# Review of a minibinder against a bacterial suppressor of fused domain protein

The starting design was a 70-residue minibinder that lay with two helices against its target, a suppressor of fused domain protein from Gammaproteobacteria. Every structure and binding outcome here was computed, and nothing was measured.

Target sequence: MKEAATRYLEHLDKIFKVEPSYFKHSKEEEFPPFHSFTYKDIPEKGMVIGFTSGVSFVDQPGGENIRPELMICVDTEDDLWVLALADIGYQHRGEFSFKAGDTINFNAQISEESEMTSFFVWHQNLISEDHEVVCLPDWHIRLLQLFPIHDDERLLIHEHGPEWLFEFVDDPCDVRRDSVAHKFTT

Starting design: MRKVTIEVEMSDEEYEKYKAAIRWVPFLYEFYLTRKDIDEKEVTLRFKSVEEFEEFRKELIKAIKEELKQ

In silico complex, binder last:
């Protein structure tokens, strides 16, 4: 477990070449541990990237050998988005296996600058695909990205399938953007 | 794991409006207590009204943002 967390962080270090801010969310004696990593001003100044470390450390409900860790990228300096990522991962690890196409009704305001209260789980779009899987001795980690969305967008993903969202959204990292759901009214 | 419990009386309509905050605030408070190295295993946060709960939530978020600036 300690070796897995170290190898995962080393993998991210090779990609970003800087050290993240590192937060422990699990208690000292809790096993397996749960942390989040925050990279500031990446990919650009004023942006934040977050990762979970611990979702993959528990057995998945279906016994899957490829296990998720969650990531987020937002065009804001507000670290509360990474705390929301951590909450989602920590509360639900082992209850279900996160998959591309899932939606999450977080249903709470995360940041005063945004009305978004939901997330869409999809294929990561930030790093090279050859870095998206971390190979460990006993399992593999696949990175999945959470995209902040408005709740009316979450409902439309269920109605129309996952790919329509990205047809209408110019910047999926923009947490201040208006909902695109209104483009179908009238 | 630390246990944080919220106790506040509200109407059904108020509950629907605030139920997500009721879930989110314990996570934020656990984060805050861990960050401040406060070793309380069980905490019950009791509020006389929804307004008192909402004031606490806003102050908690402000305090967390101060910690994250460090």

On the binder's first helix, W24, F27 and F31 covered a target surface centred on helical L83 and reaching to F23, H25, A84, A86, D87 and F106. Binder A20 rested against the target loop at N107 and A108, while binder R23 formed a salt bridge with target D87 and a hydrogen bond to the backbone of F106. Binder R35 lay against target F23.

On the second helix, binder K65 paired with target D78 and leaned on L80, and binder L68 met target F23 and D79. Binder M1 made a backbone hydrogen bond to target K27. This design served as the first lead.

## K19Q and L28R

Both mutations fell in the first helix, where K19 grazed target N107 and L28 lightly touched target L80 and L83. The variant was predicted to be less able to bind than the current lead. It had no reliable placement on the target. A charged arginine beside these leucines may have been costly, though its effect could not be separated from that of K19Q.

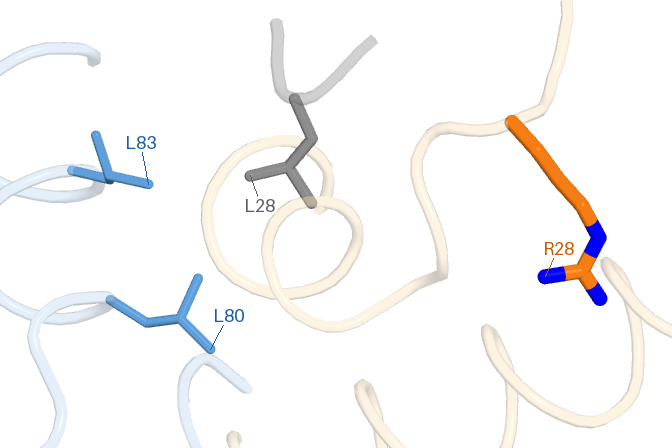
L28R is shown near target L80 and L83 with the variant laid onto the earlier pose, the old side chain gray, the new one orange and the target's residues blue. Here and below, any dashes link polar atoms that lie close in one sampled model; the text goes by what most predictions agree on, which may be fewer bonds.

## F31I and L68N

Binder F31 had covered target F23, H25 and L83, and binder L68 had met target F23 and D79. This design was expected to bind less tightly than the current lead, and its position on the target was uncertain. Losing an aromatic ring and making a leucine polar probably stripped nonpolar cover from target F23 on both sides.

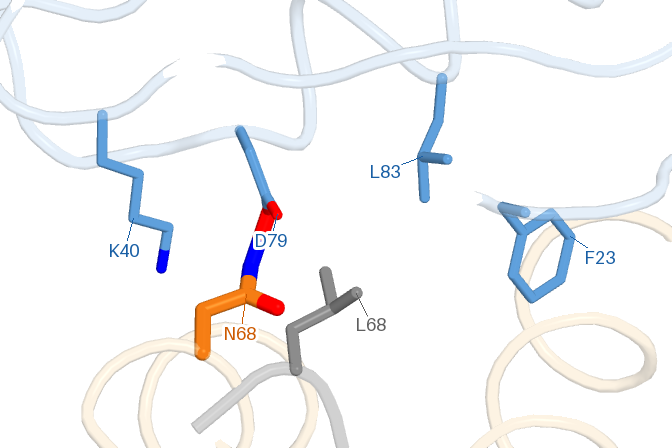
L68N is shown with target F23, K40, D79 and L83.

## R23H and L28F

Binder R23 had bonded to target D87 and the F106 backbone, while L28 sat at the edge of target L80 and L83. With these mutations, the target was predicted to find the binder a looser partner. No dependable pose emerged. Histidine is shorter than arginine and mostly uncharged, and phenylalanine needs more room than leucine, so either could have been responsible.

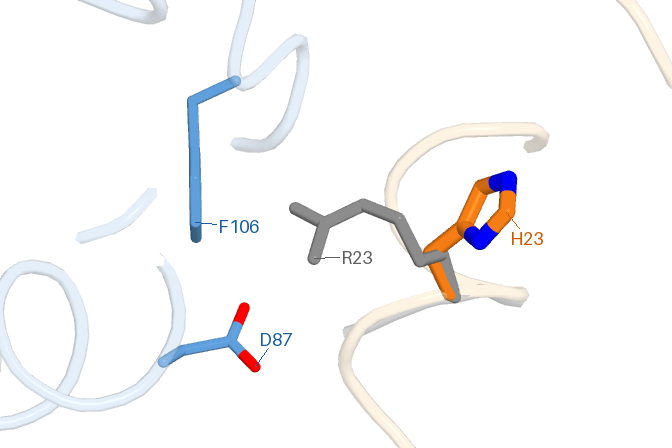
R23H is shown near target D87 and F106, with the variant laid onto the earlier pose.

## E67V

Binder E67, in the second helix, had no lasting contact with the target. Predicted binding was about unchanged by E67V, and the lead stayed as it was. Valine made no lasting contact either, which probably explained why removing the charge mattered so little.

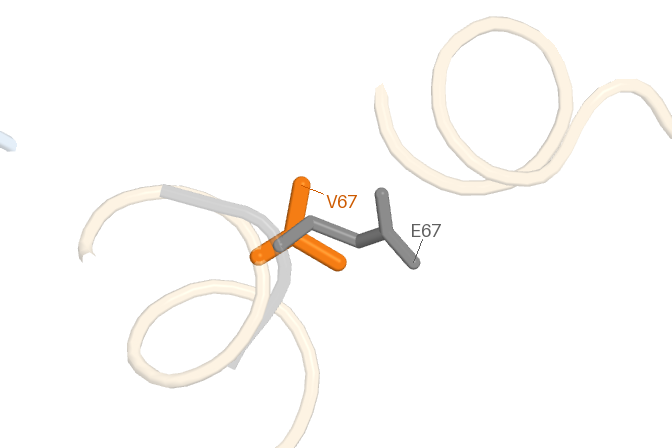
E67V is shown with no target residue close enough to be drawn.

## A20V

The small methyl group of binder A20 had rested against target N107 and A108. A20V was a predicted loss for binding, and the complex could not be modelled with confidence. The first helix likely ran too close to this target loop to admit a branched side chain.

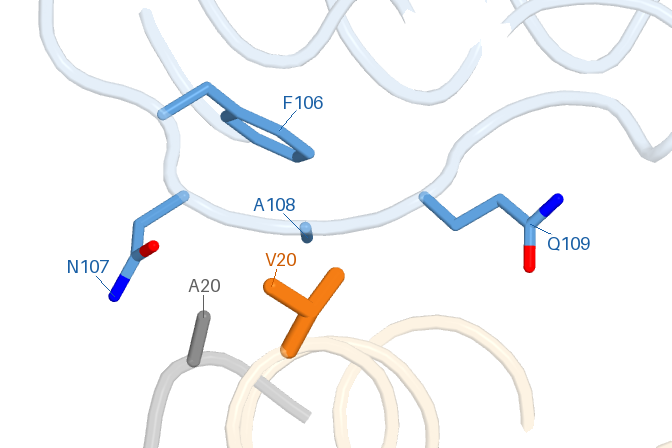
A20V is shown with target F106, N107, A108 and Q109.

## F31K and K65E

Binder F31 had lain over target F23, H25 and L83, and binder K65 had paired with target D78 while touching L80. The variant was thought to be less able to bind, and it found no convincing pose. Both mutations were plausible causes: one put a charge on a largely nonpolar patch, and the other replaced a salt bridge with neighbouring acids.

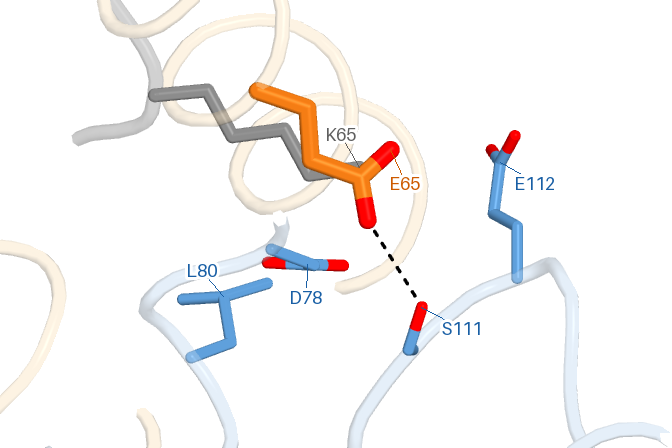
K65E is shown with target D78, L80, S111 and E112.

## F31M

This design changed only F31, the binder's ring against target F23, H25 and L83. It was predicted to bind less tightly than the current lead, with no trustworthy placement. Methionine is also large and nonpolar, so the result suggested that the site favored the flat, rigid face of an aromatic ring.

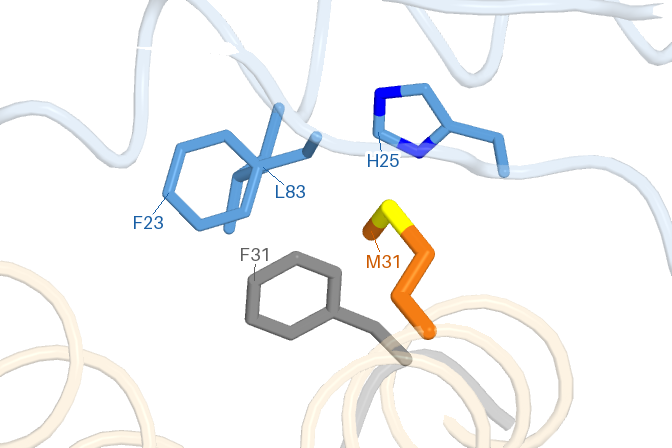
F31M is shown with target F23, H25 and L83.

## A20V and L68Y

Binder A20 had adjoined target N107 and A108, and binder L68 had contacted target F23 and D79. The pair was expected to make a looser partner for the target, and the pose was again unresolved. A20V had given the same result alone, so little could be learned about tyrosine at position 68.

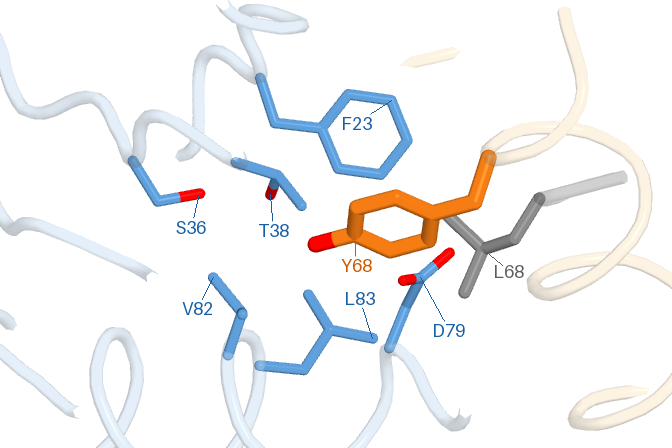
L68Y is shown with target F23, S36, T38, D79, V82 and L83.

## I64S

Binder I64, in the second helix, had only brushed target L80 and L83. Predicted binding was impaired by I64S, and no firm pose was obtained. Such light contact hardly explained the result. A small polar serine may have weakened the binder's own core or the nonpolar rim of the interface.

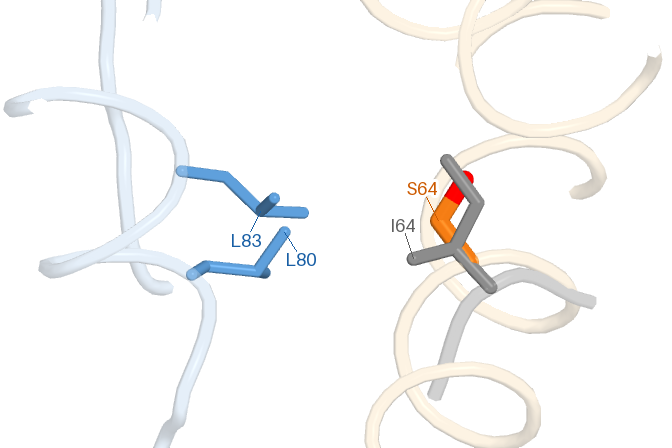
I64S is shown near target L80 and L83, with the variant laid onto the earlier pose.

## R35Q

Binder R35, late in the first helix, had lain against target F23. R35Q was a large predicted gain for binding and became the current lead. Glutamine formed a hydrogen bond to the backbone of target K24, in a strand. A shorter, neutral amide probably suited that backbone better, and it also removed a positive charge near the target's K24 and K27.

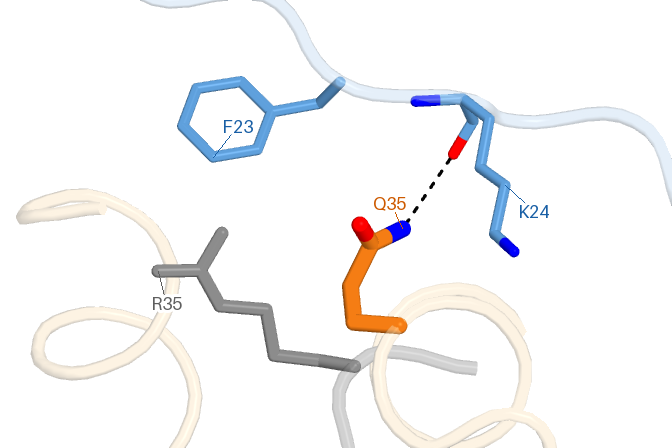
R35Q is shown with target F23 and K24.

## I64V

With Q35 in place, this mutation removed a methyl group from binder I64, at the fringe of target L80 and L83. The variant was thought to be better able to bind and was carried forward. Valine kept the same faint contacts, while binder R2 no longer sat close to the like charge of target K27. The local contacts did not explain the gain, although valine, unlike serine, kept the position nonpolar.

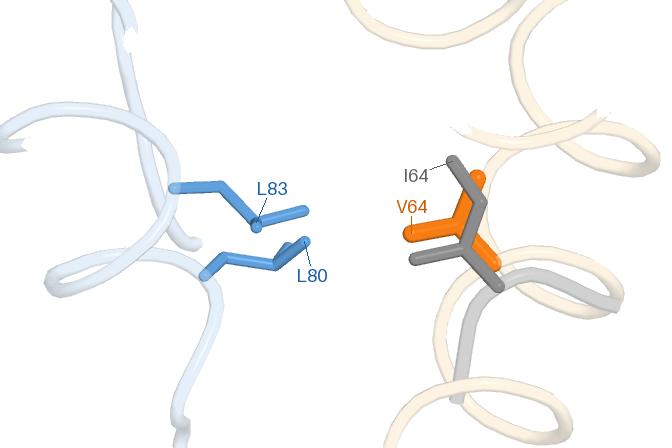
I64V is shown with target L80 and L83.

## K3R and F31A

Binder K3, in the first strand, had no persistent target contact, whereas F31 still covered target F23, H25 and L83. This design was predicted to bind far less tightly than the current lead.

R3 stayed clear of the target, and A31 reached only target F23. Binder T34 picked up target S26 and K27, and binder R2 returned to the vicinity of K27. Uncovering target H25 and L83 was the likelier cause, consistent with the earlier replacements of F31, though the mutations were not tested separately.

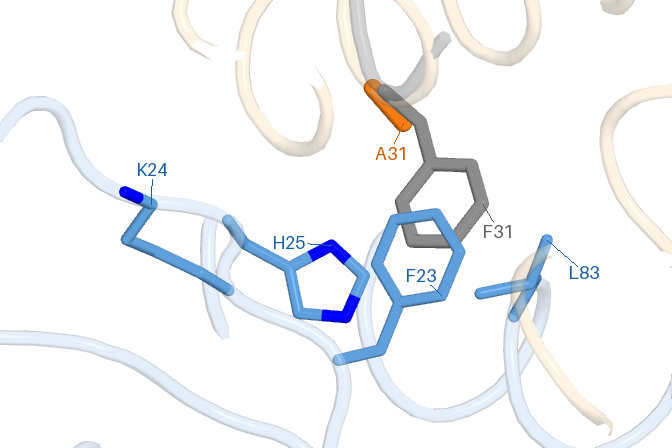
F31A is shown with target F23, K24, H25 and L83.

## A20G and T34I

In the current lead, binder A20 touched target A108 and binder T34 touched target K24. With both mutations, the target was expected to find the binder a tighter partner, and this design took over as lead.

G20 skimmed target F106, N107 and A108, while I34 spread across target K24, H25 and S26. Glycine may have eased the fit against the loop, in keeping with the A20V result, and isoleucine offered more nonpolar surface. Neither could be credited alone. The gain came even with binder R2 close to target K27 again.

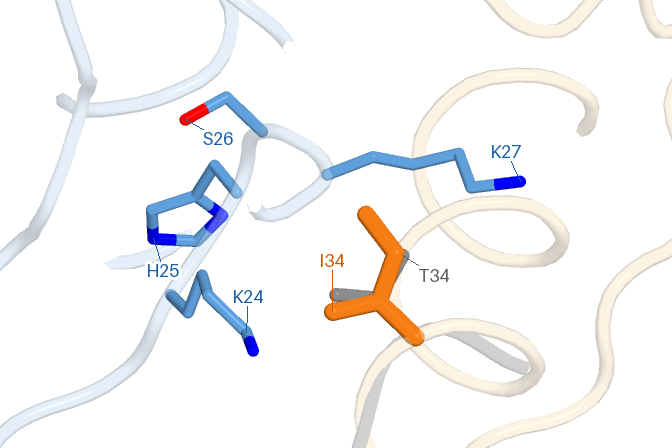
T34I is shown with target K24, H25, S26 and K27.

## R2I and W24F

Binder R2, in the N-terminal loop, had pressed against target K27 despite their like charges. Binder W24 had contacted target L83, A84, D87, F106 and A108. Predicted binding was improved, and both mutations were carried forward.

I2 kept the contact with target K27 without the repulsion, and F24 kept all of tryptophan's partners except A108. Binder M1 gained a backbone hydrogen bond to target E30, and binder L28 settled against target L83. However, binder K65 left target L80, and the binder's E30 came near the target's E30. Charge relief, a better-fitting ring or both may have outweighed these costs.

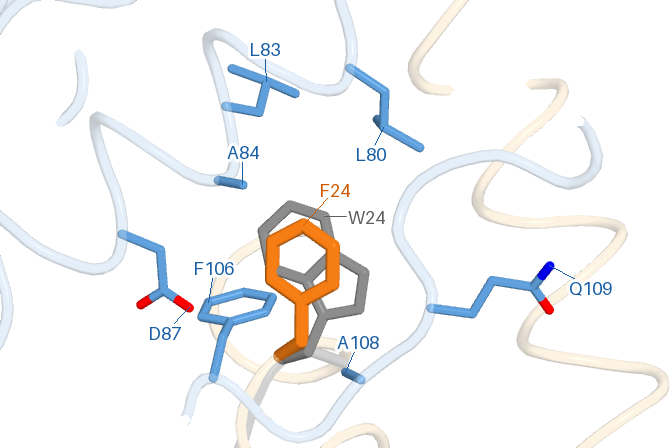
W24F is shown with target L80, L83, A84, D87, F106, A108 and Q109.

## V64I and E67V

Binder V64 had lightly touched target L80 and L83, and binder E67 now grazed target F23. The pair was predicted to be roughly binding-neutral, so the current lead was kept. Both new residues made the same marginal contacts, and binder K65 regained target L80. Valine's earlier advantage at position 64 may have depended on its surroundings, or E67V may have offset the reversal.

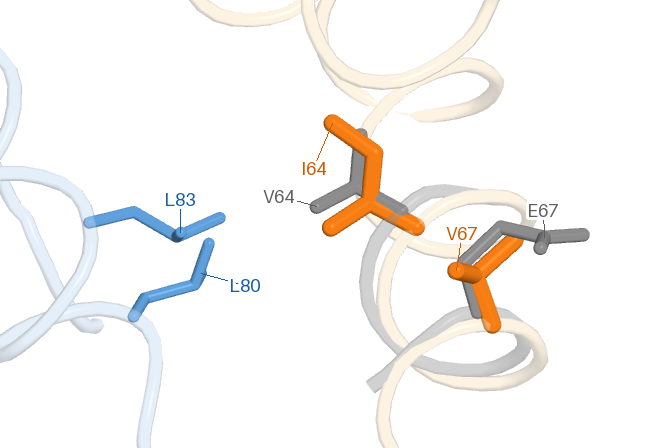
V64I and E67V are shown with target L80 and L83.

## E30Q and I34P

Binder E30 had sat near the like-charged target E30, and binder I34 had covered target K24, H25 and S26. The variant was thought to be far less able to bind.

Q30 just reached target K27, and P34 had no stable target contact. The hydrogen bonds from binder Q35 to target K24 and binder M1 to target E30 disappeared, as did binder I2's contact with target K27. New links from binder M1 to target K27, E16 to N107 and R23 to D87 did not compensate. Proline probably distorted the helix and displaced neighbouring Q35, hiding any benefit of E30Q.

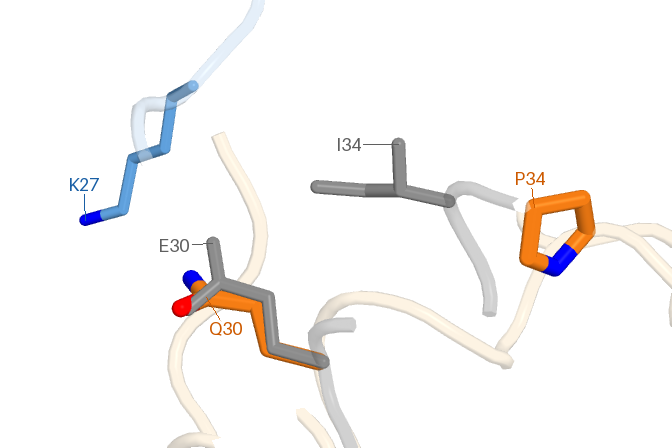
I34P and E30Q are shown with target K27, with the old binder laid onto the new pose.

## The best design and what the target favored

The best design was the lead reached with R2I and W24F, which also carried R35Q, I64V, A20G and T34I. It was predicted to bind far better than the start, with a confidently modelled interface.

Final design: MIKVTIEVEMSDEEYEKYKGAIRFVPFLYEFYLIQKDIDEKEVTLRFKSVEEFEEFRKELIKAVKEELKQ

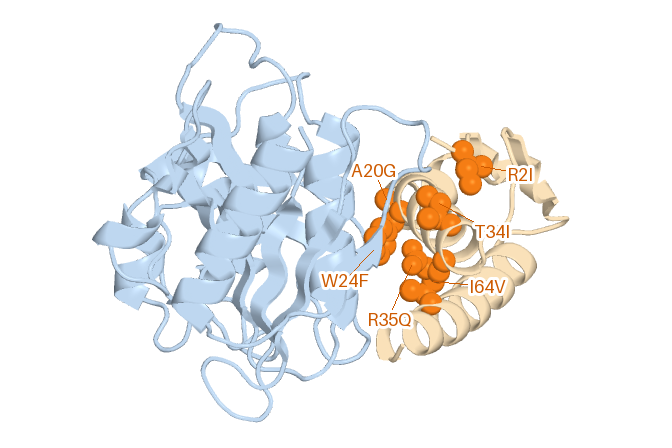
The whole final complex is shown with the target pale blue, the binder pale orange and side chains that differ from the start as orange spheres.

The predictions favored an aromatic face over target L83, formed by binder F24, F27 and F31. Every design that replaced F31 fared worse, even with methionine. F27 was never varied. Along target K24 to S26, they favored nonpolar I34 and a neutral Q35 bonded to the K24 backbone, the latter giving the clearest single gain. Position 20 suited a very small residue, and G20 ended with a backbone hydrogen bond to target N107.

Around this centre, the favored design had uncharged I2 beside target K27, which also formed a salt bridge with binder D39. It retained binder R23 at the target F106 backbone, K65 at target D78, and L68 against target F23, D79 and L83, though none was tested alone. Position 64 accepted valine or isoleucine, and position 67 mattered little. The predictions argued against valine at 20, serine at 64 and losing the ring at 31 and, less directly, against proline at 34 or extra positive charge facing target K24 and K27.